Target: Integrase DNA-binding domain-containing protein, from Morganellaceae

Target sequence: MAITDSWLRSTNGKPQEKMVTKSDRDGLSVRVTPKGKIIFQLRYRWNGKGDRIDIGTYPVTSLKDTRDSVTFYRGELEQHRNPKIVKRVRKEFALRAVTVETLIRE

Starting binder, a 75-residue minibinder: MKLLEEMKKLKEEIREFKKNPDKNEKEKQKFVEKAKRALKKIEKYLSSSSEEEIKEFDKIRREAEDFVIEILQQQ

In silico complex, binder last:
Amino acid sequence: MAITDSWLRSTNGKPQEKMVTKSDRDGLSVRVTPKGKIIFQLRYRWNGKGDRIDIGTYPVTSLKDTRDSVTFYRGELEQHRNPKIVKRVRKEFALRAVTVETLIRE
Amino acid sequence: MKLLEEMKKLKEEIREFKKNPDKNEKEKQKFVEKAKRALKKIEKYLSSSSEEEIKEFDKIRREAEDFVIEILQQQ
């Protein structure tokens, strides 16, 4: 079943008996902690081994932003770049690709 | 002008690494640190750069970023 904004709103902050994982397309999954914290993750395979990265936490990270990130990371996978390393490089080196792209589009 | 020259040198270094993939790990890590410093400068120069310069910055930035990722994921 696909992840919806309605489900996210109704689930956010709601206690769970145990941690819940709900899958979506393209390797997107949602982890809901027992206290109701919603964490978006991308699951993928690298060199035959499963791995995952955290994308963000709802609602600070919206579902739309999450899906855009999934699309970006899957593009990196197609180019043989590991999302875990891509995420690290973008975070640690403070790269501003989105800002530059926005300026160019205008 | 300084940042664009610095970035063009990074692009040249990437070409040299690809010609000589046996360059040692120390040289690759030096490239990583050099690229990191140059890429952090981009935001400072955006407001004073032409659209053509911004496009060239972005192209080289992407190429350098990708190569840094490729270096790091091999470890």

The structures and binding effects described here are plausible, but all are computed predictions, and none has been measured.

### Trial 1

The binding call for E65W, I69L and L72F, made together on the starting design, was a large predicted loss, so the start remained the current lead. All three residues sit on the binder's helix 3. I69 had packed against the target's R81, I85, V86 and V89, while E65 and L72 made only light contact nearby. The variant had no reliably modelled placement, so its new contacts cannot be read. The added bulk of tryptophan and phenylalanine may have been hard to fit, but the three changes were not separated.

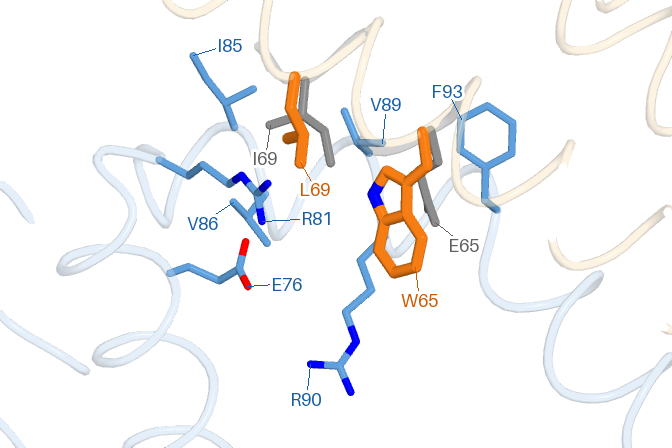
Close-up of E65W and I69L, with the old side chains gray, the new ones orange and target residues E76, R81, I85, V86, V89, R90 and F93 blue. Throughout, dashed lines are the polar contacts of just the one model drawn; a bond that most other predictions lack is treated as absent in the text.

### Trial 2

Taken together on the starting design, E65Q and Q73S were predicted to bind the target more tightly than the current lead, and both were carried forward. On helix 3, Q65 packed on the target's R90 and F93, where E65 had made only slight contact. S73 kept its packing on the target's W46 and a hydrogen bond to the backbone of N82, but gave up Q73's contacts with H80 and I85. Elsewhere, binder residues A35 and R61 gained contacts with F93, and L72 packed on I85. Binder D66 also no longer sat close to the target's E76; less repulsion between these like charges may have helped.

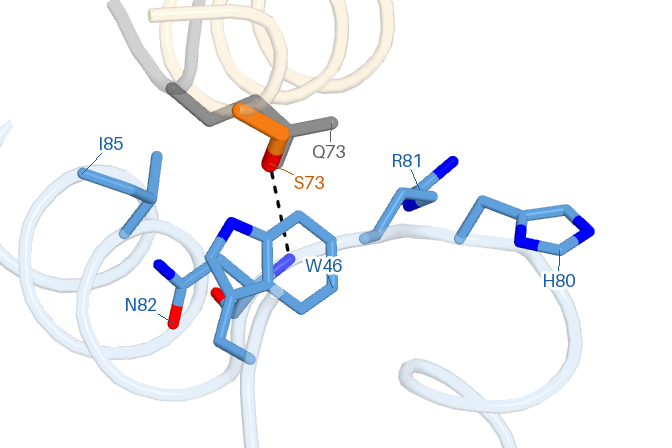
Close-up of Q73S beside target residues W46, H80, R81, N82 and I85.

### Trial 3

Swapping in Q29E, A35T and R61H was predicted to leave a stronger binder of the target, and the trio joined the current lead. On helix 2, Q29 had made no steady contact, whereas E29 formed a salt bridge with the target's R88. T35 still packed on F93, as A35 had. On helix 3, H61 kept both of R61's contacts, a hydrogen bond to the backbone of F93 and packing on L95. The pose shifted: binder V32 gained packing on F93, and E43 a hydrogen bond to the backbone of R96, while L39 and I42 lost L95. The new pairing of opposite charges at E29 is a likely contributor, though the changes were not tested apart.

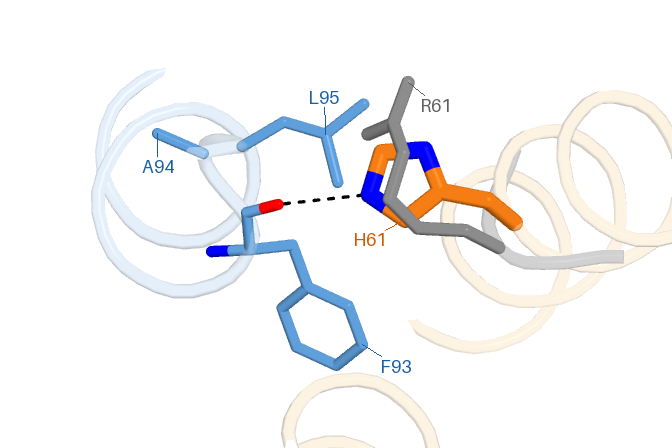
Close-up of R61H beside target residues F93, A94 and L95.

### Trial 4

Incorporating E43S, S49E and V68E was predicted to reduce affinity greatly, and none was kept. On helix 2, E43 had packed on the target's L95, R96 and T99, with hydrogen bonds to T99 and to the backbone of R96; S43 only grazed R96. Residue 49, in a loop, touched nothing steadily before or after. On helix 3, E68 kept V68's packing on V89 but lost F93 and sat near the target's E92, where like charges probably repelled. The pose also shifted, and E29 lost its salt bridge.

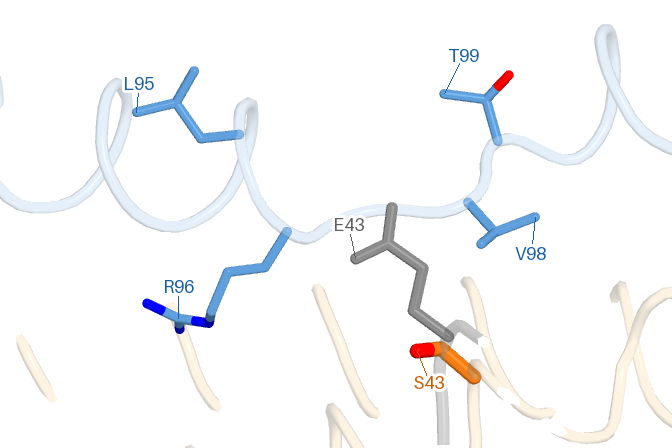
Close-up of E43S beside target residues L95, R96, V98 and T99.

### Trial 5

The binding call for K40E with E43L, both on helix 2, was a large predicted loss, and the current lead stood. K40 had lain lightly against the target's E92, and E40 lay just as lightly against L95. L43 kept E43's packing on L95 but lost R96 and T99. Elsewhere, binder K36 lost its salt bridge with E92, and I54 its packing on T102 and L103. Leucine's nonpolar side chain cannot replace glutamate's hydrogen bonds, which may explain part of the drop.

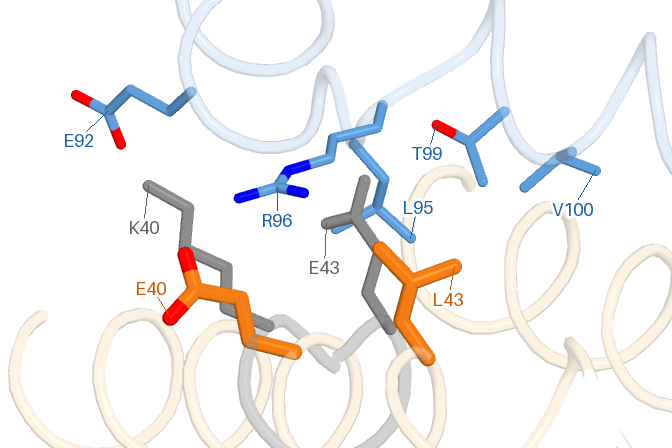
Close-up of K40E and E43L beside target residues E92, L95, R96, T99 and V100.

### Trial 6

Taken together, I69M, L72I and Q75R were predicted to bind the target far less tightly than the current lead, which was retained. In the lead, I69 packed on the target's R81, V86 and V89, L72 packed on I85, and the backbone of Q75, at the binder's tail, hydrogen-bonded to N47. No dependable placement was modelled for the variant. Two of the changes simply exchanged one nonpolar side chain for another, and the contacts do not explain so large a drop.

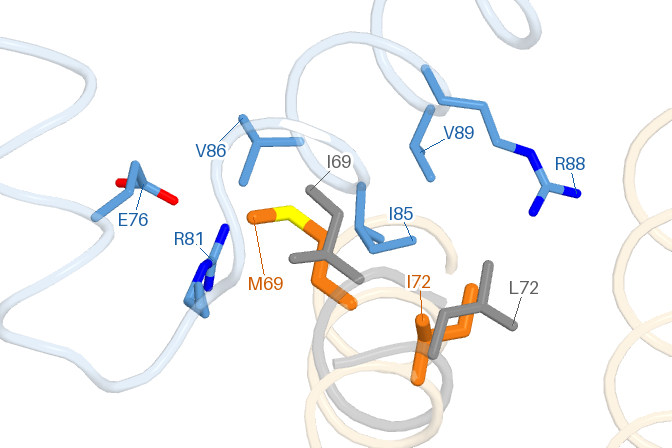
Close-up of I69M and L72I, the variant laid onto the earlier design's pose, beside target residues E76, R81, I85, V86, R88 and V89.

### Trial 7

Swapping in K40Y, D66R and I69F was predicted to leave a weaker binder of the target, and the current lead was unchanged. Y40 packed on the target's R96, and F69 held all of I69's contacts while adding I85. D66, however, had formed a salt bridge with the target's R81, and R66 made no steady contact. Putting a positive charge near another positive charge is the likeliest cost, although K36 and E43 also lost polar contacts as the pose shifted.

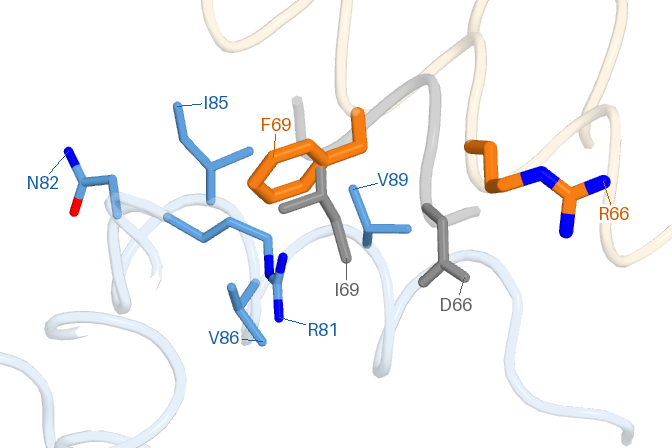
Close-up of D66R and I69F beside target residues R81, N82, I85, V86 and V89.

### Trial 8

Incorporating L39M and L46V, both on helix 2, was predicted to reduce affinity greatly, so neither was adopted. M39 still packed on the target's F93, as L39 had, and residue 46 made only slight contact in either form. The larger differences came with a shift in pose: E29 lost its salt bridge with R88, and V32 and T35 lost F93, while K40, E43 and H61 moved onto it. The lost charge pair may have contributed, but the changed residues' own contacts do not account for the result.

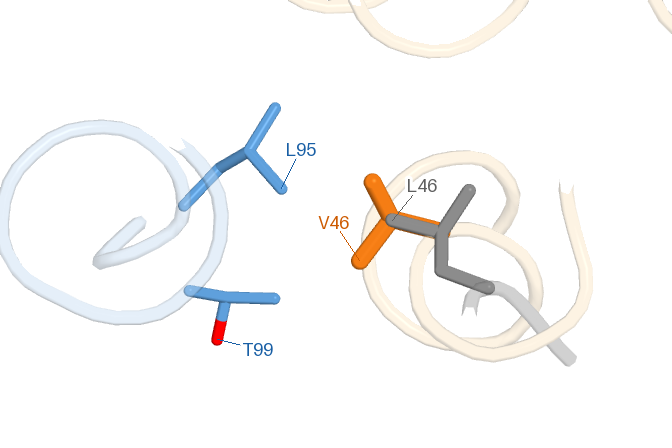
Close-up of L46V beside target residues L95 and T99.

### Trial 9

The binding call for V32K, L39Q and L72E was a large predicted loss, and the current lead held. V32 and L39, on helix 2, had both packed on the target's F93, and L72, on helix 3, on I85. The variant's modelled position was too uncertain to show what replaced them. All three changes put polar or charged groups where nonpolar ones had met nonpolar target side chains, a plausible reason for the drop.

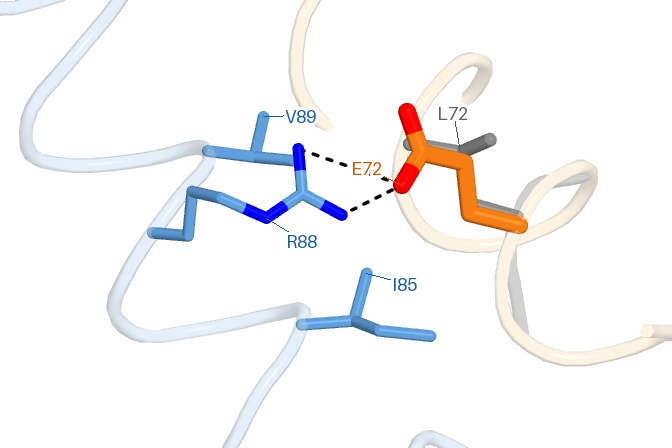
Close-up of L72E beside target residues I85, R88 and V89.

### Trial 10

Taken as a pair, E43D and I69D were predicted to bind the target far less tightly than the current lead, which stayed in place. D43 kept E43's negative charge on a shorter side chain. D69 placed a charge where I69 had packed on the target's V86 and V89, and this mismatch in polarity may have mattered more. With no trustworthy pose, the two effects cannot be divided.

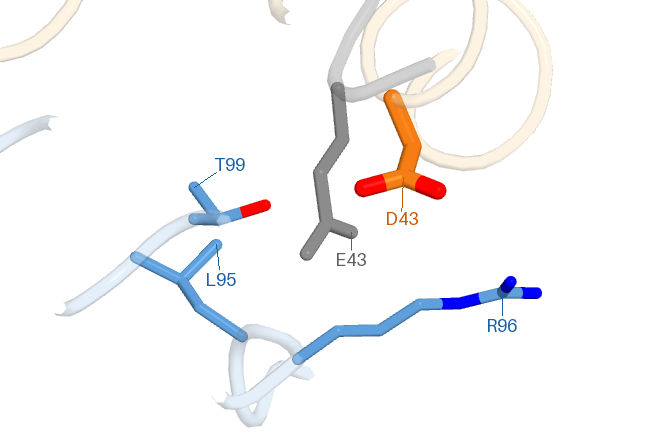
Close-up of E43D, the variant laid onto the earlier design's pose, beside target residues L95, R96 and T99.

### Trial 11

Swapping in E43M and S49P was predicted to leave a much weaker binder of the target, and both were dropped. M43 still packed on the target's L95 and T99 but lost R96 and both of E43's side-chain hydrogen bonds, which a nonpolar side chain could not be expected to replace. Residue 49 again made no steady contact. Binder I54 and D58 lost their packing on L103, and a contribution from S49P cannot be excluded.

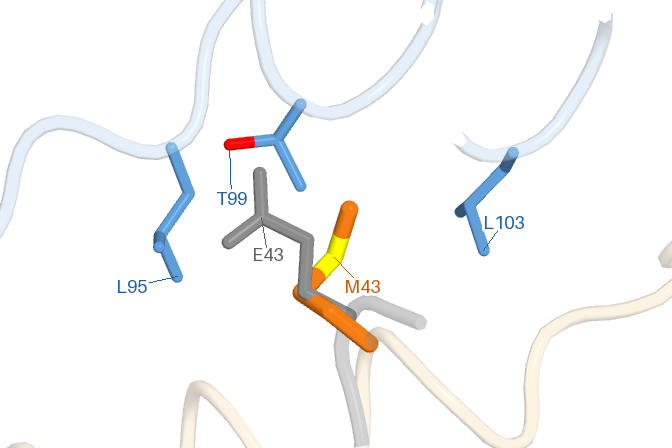
Close-up of E43M, the old binder laid onto the new pose, beside target residues L95, T99 and L103.

### Trial 12

Incorporating E29L, V32Y and V68A was predicted to reduce affinity greatly, leaving the current lead as it was. Y32 gained contacts, packing on the target's V89, E92 and F93 and hydrogen-bonding to E92. A68 kept F93 but lost V89. L29 made no steady contact, and E43 lost T99. An uncharged leucine cannot form E29's salt bridge with the target's R88, which may have outweighed the gains at residue 32.

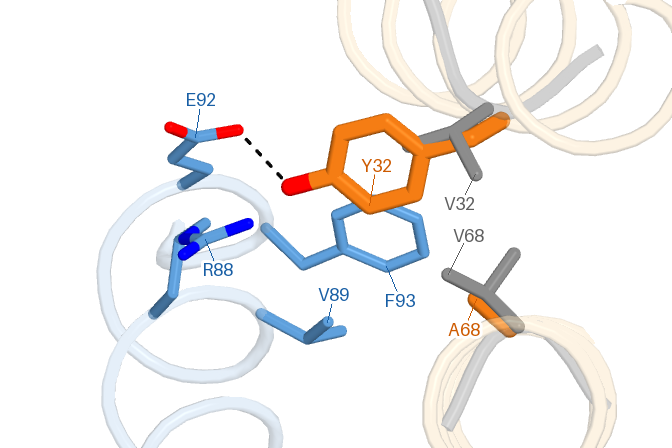
Close-up of V32Y and V68A beside target residues R88, V89, E92 and F93.

### Trial 13

The binding call for T35L with I69V was no clear predicted change, so the current lead was kept. L35 packed on the target's F93 just as T35 had. V69 held I69's contacts with R81, V86 and V89 and added I85. Valine is nonpolar and only slightly smaller than isoleucine, which probably explains how well it was tolerated.

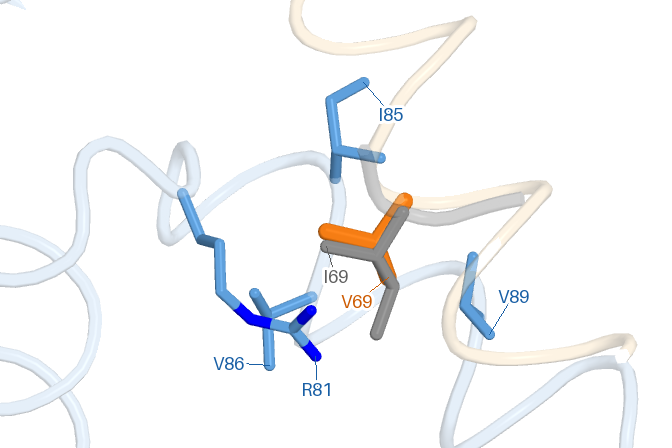
Close-up of I69V beside target residues R81, I85, V86 and V89.

### Trial 14

Taken together, L39F and Q65I were predicted to bind the target less tightly than the current lead, and neither was carried forward. F39 kept L39's packing on the target's F93, while I65 kept F93 but lost V89. Binder I54 and K55 gained I104, and F57 gained V100, yet E43 lost its hydrogen bond and packing at T99. That lost polar contact may have counted for more than the added packing.

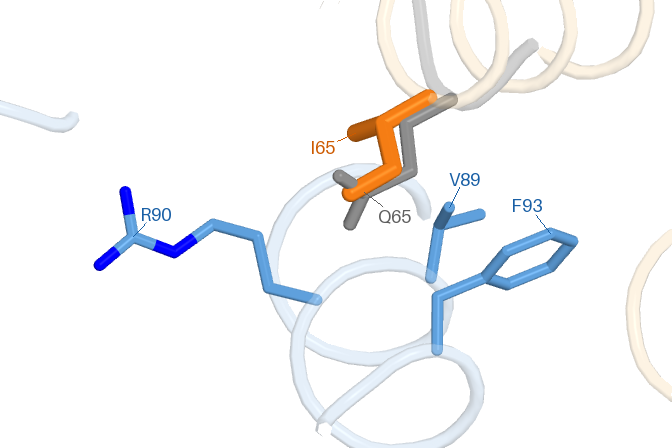
Close-up of Q65I beside target residues V89, R90 and F93.

### Trial 15

Swapping in K2L, K36V and V68A was predicted to leave about as good a binder of the target, and the current lead was not replaced. Residue 2, on helix 1, made no steady contact in either form. V36 lost K36's salt bridge with the target's E92 but still packed on E92 and F93, and A68 kept V68's packing on V89 and F93. The retained packing may have offset the lost charge pair.

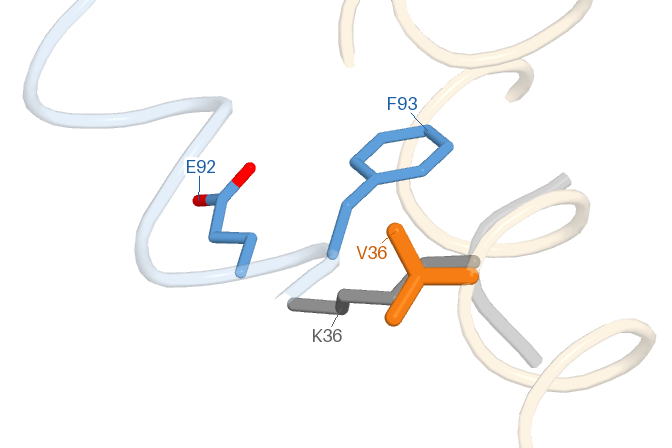
Close-up of K36V beside target residues E92 and F93.

### Trial 16

Incorporating E29P, I69Q and S73D was predicted to reduce affinity greatly, and all three were set aside. In the lead, E29 paired with the target's R88, I69 packed on R81, V86 and V89, and S73 met W46 and the backbone of N82. The variant could not be placed with confidence. Polar glutamine probably suits the nonpolar surroundings of residue 69 poorly, but the other changes may have contributed.

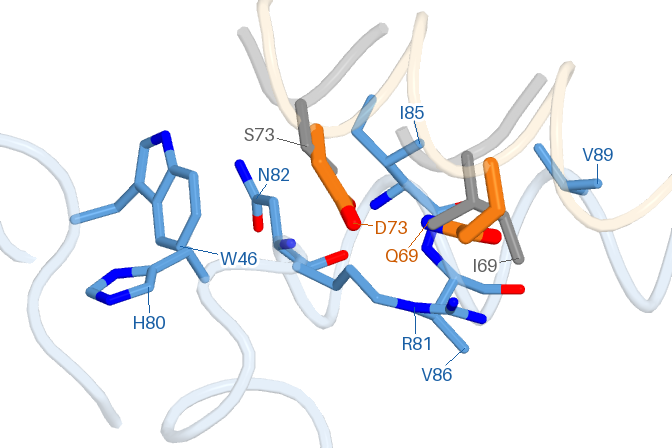
Close-up of I69Q and S73D, the variant laid onto the earlier design's pose, beside target residues W46, H80, R81, N82, I85, V86 and V89.

### Trial 17

The binding call for E29Y with L39E, both on helix 2, was a large predicted loss, and the current lead survived. Y29 lacked the charge that had paired E29 with the target's R88, while E39 brought a charge to the spot where L39 had packed on F93. Either mismatch could have hurt, and the uncertain pose does not show which did.

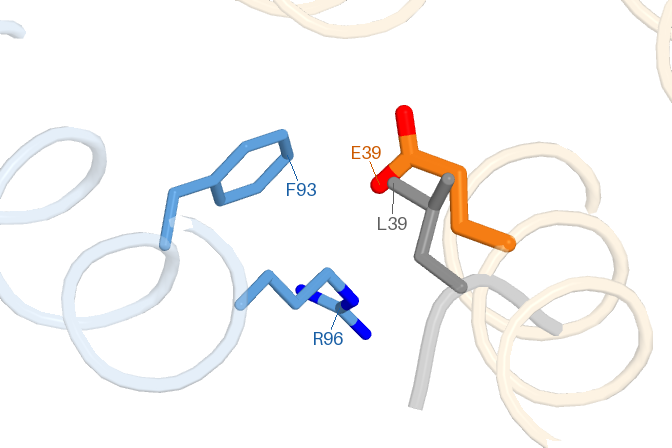
Close-up of L39E beside target residues F93 and R96.

### Trial 18

Taken together, E43Q, D66E and L72P were predicted to bind the target far less tightly than the current lead, and none was retained. Q43 is close to E43 in size but has no charge to offer near the target's R96, a possible cost. E66 kept the negative charge that D66 had paired with R81, and P72 replaced the leucine that packed on I85. No firm pose emerged, so the shares remain unknown.

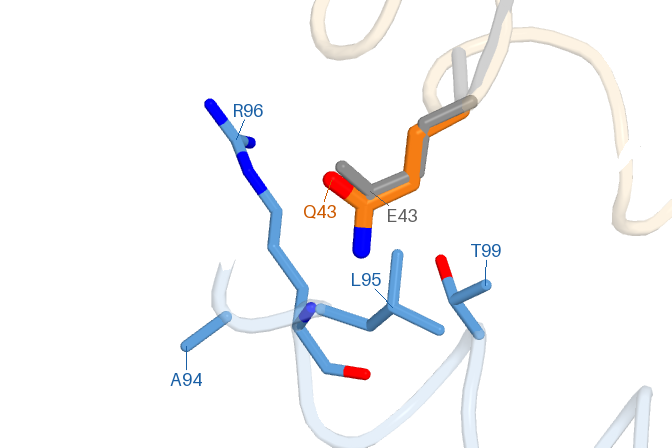
Close-up of E43Q, the variant laid onto the earlier design's pose, beside target residues A94, L95, R96 and T99.

### The final design

The best design overall was the one from trial 3, carrying E65Q, Q73S, Q29E, A35T and R61H. It was predicted to bind far better than the start.

Final binder sequence: MKLLEEMKKLKEEIREFKKNPDKNEKEKEKFVEKTKRALKKIEKYLSSSSEEEIKEFDKIHREAQDFVIEILSQQ

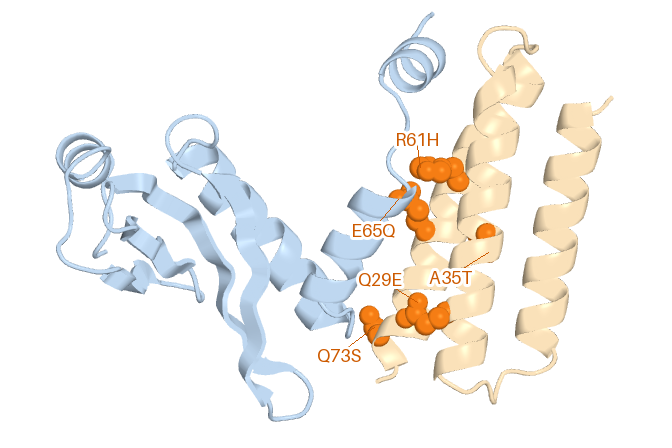
The whole final complex, with the target pale blue, the binder pale orange and the side chains that differ from the start shown as orange spheres.

### What this target wants from a binder

The predictions favor two binder helices closing around the target's F93, with charged residues placed to meet their opposites.

On helix 2, V32, T35, K36 and L39 all pack on F93. Position 39 appears to want leucine: M, Q, E and F all came with losses, though never alone. Positions 35 and 36 look more forgiving, since T35L and K36V each appeared in a set with no clear change. Glutamate is favored at 29, facing the target's R88, and at 43, near R96 and T99. Every replacement tried at either position in the lead came with a large predicted loss, always alongside other changes.

On helix 3, position 69 calls for a compact, branched nonpolar side chain against V86 and V89. Valine was tolerated, while L, M, F, D and Q all came in losing sets. Leucine is the safest choice at 72, beside I85, and aspartate at 66, opposite R81. Position 68 can probably shrink to alanine, which appeared in one neutral set and one losing set, but glutamate there would sit near the target's E92. Q65, H61 and S73 complete the surface with modest polar contacts.

The predictions advise against placing charges on the nonpolar patch around F93, I85 and V89, against pairing like charges, and against giving up E43's hydrogen bonds for extra nonpolar packing. Because the changes were made in groups, these remain leanings about single positions, not settled rules.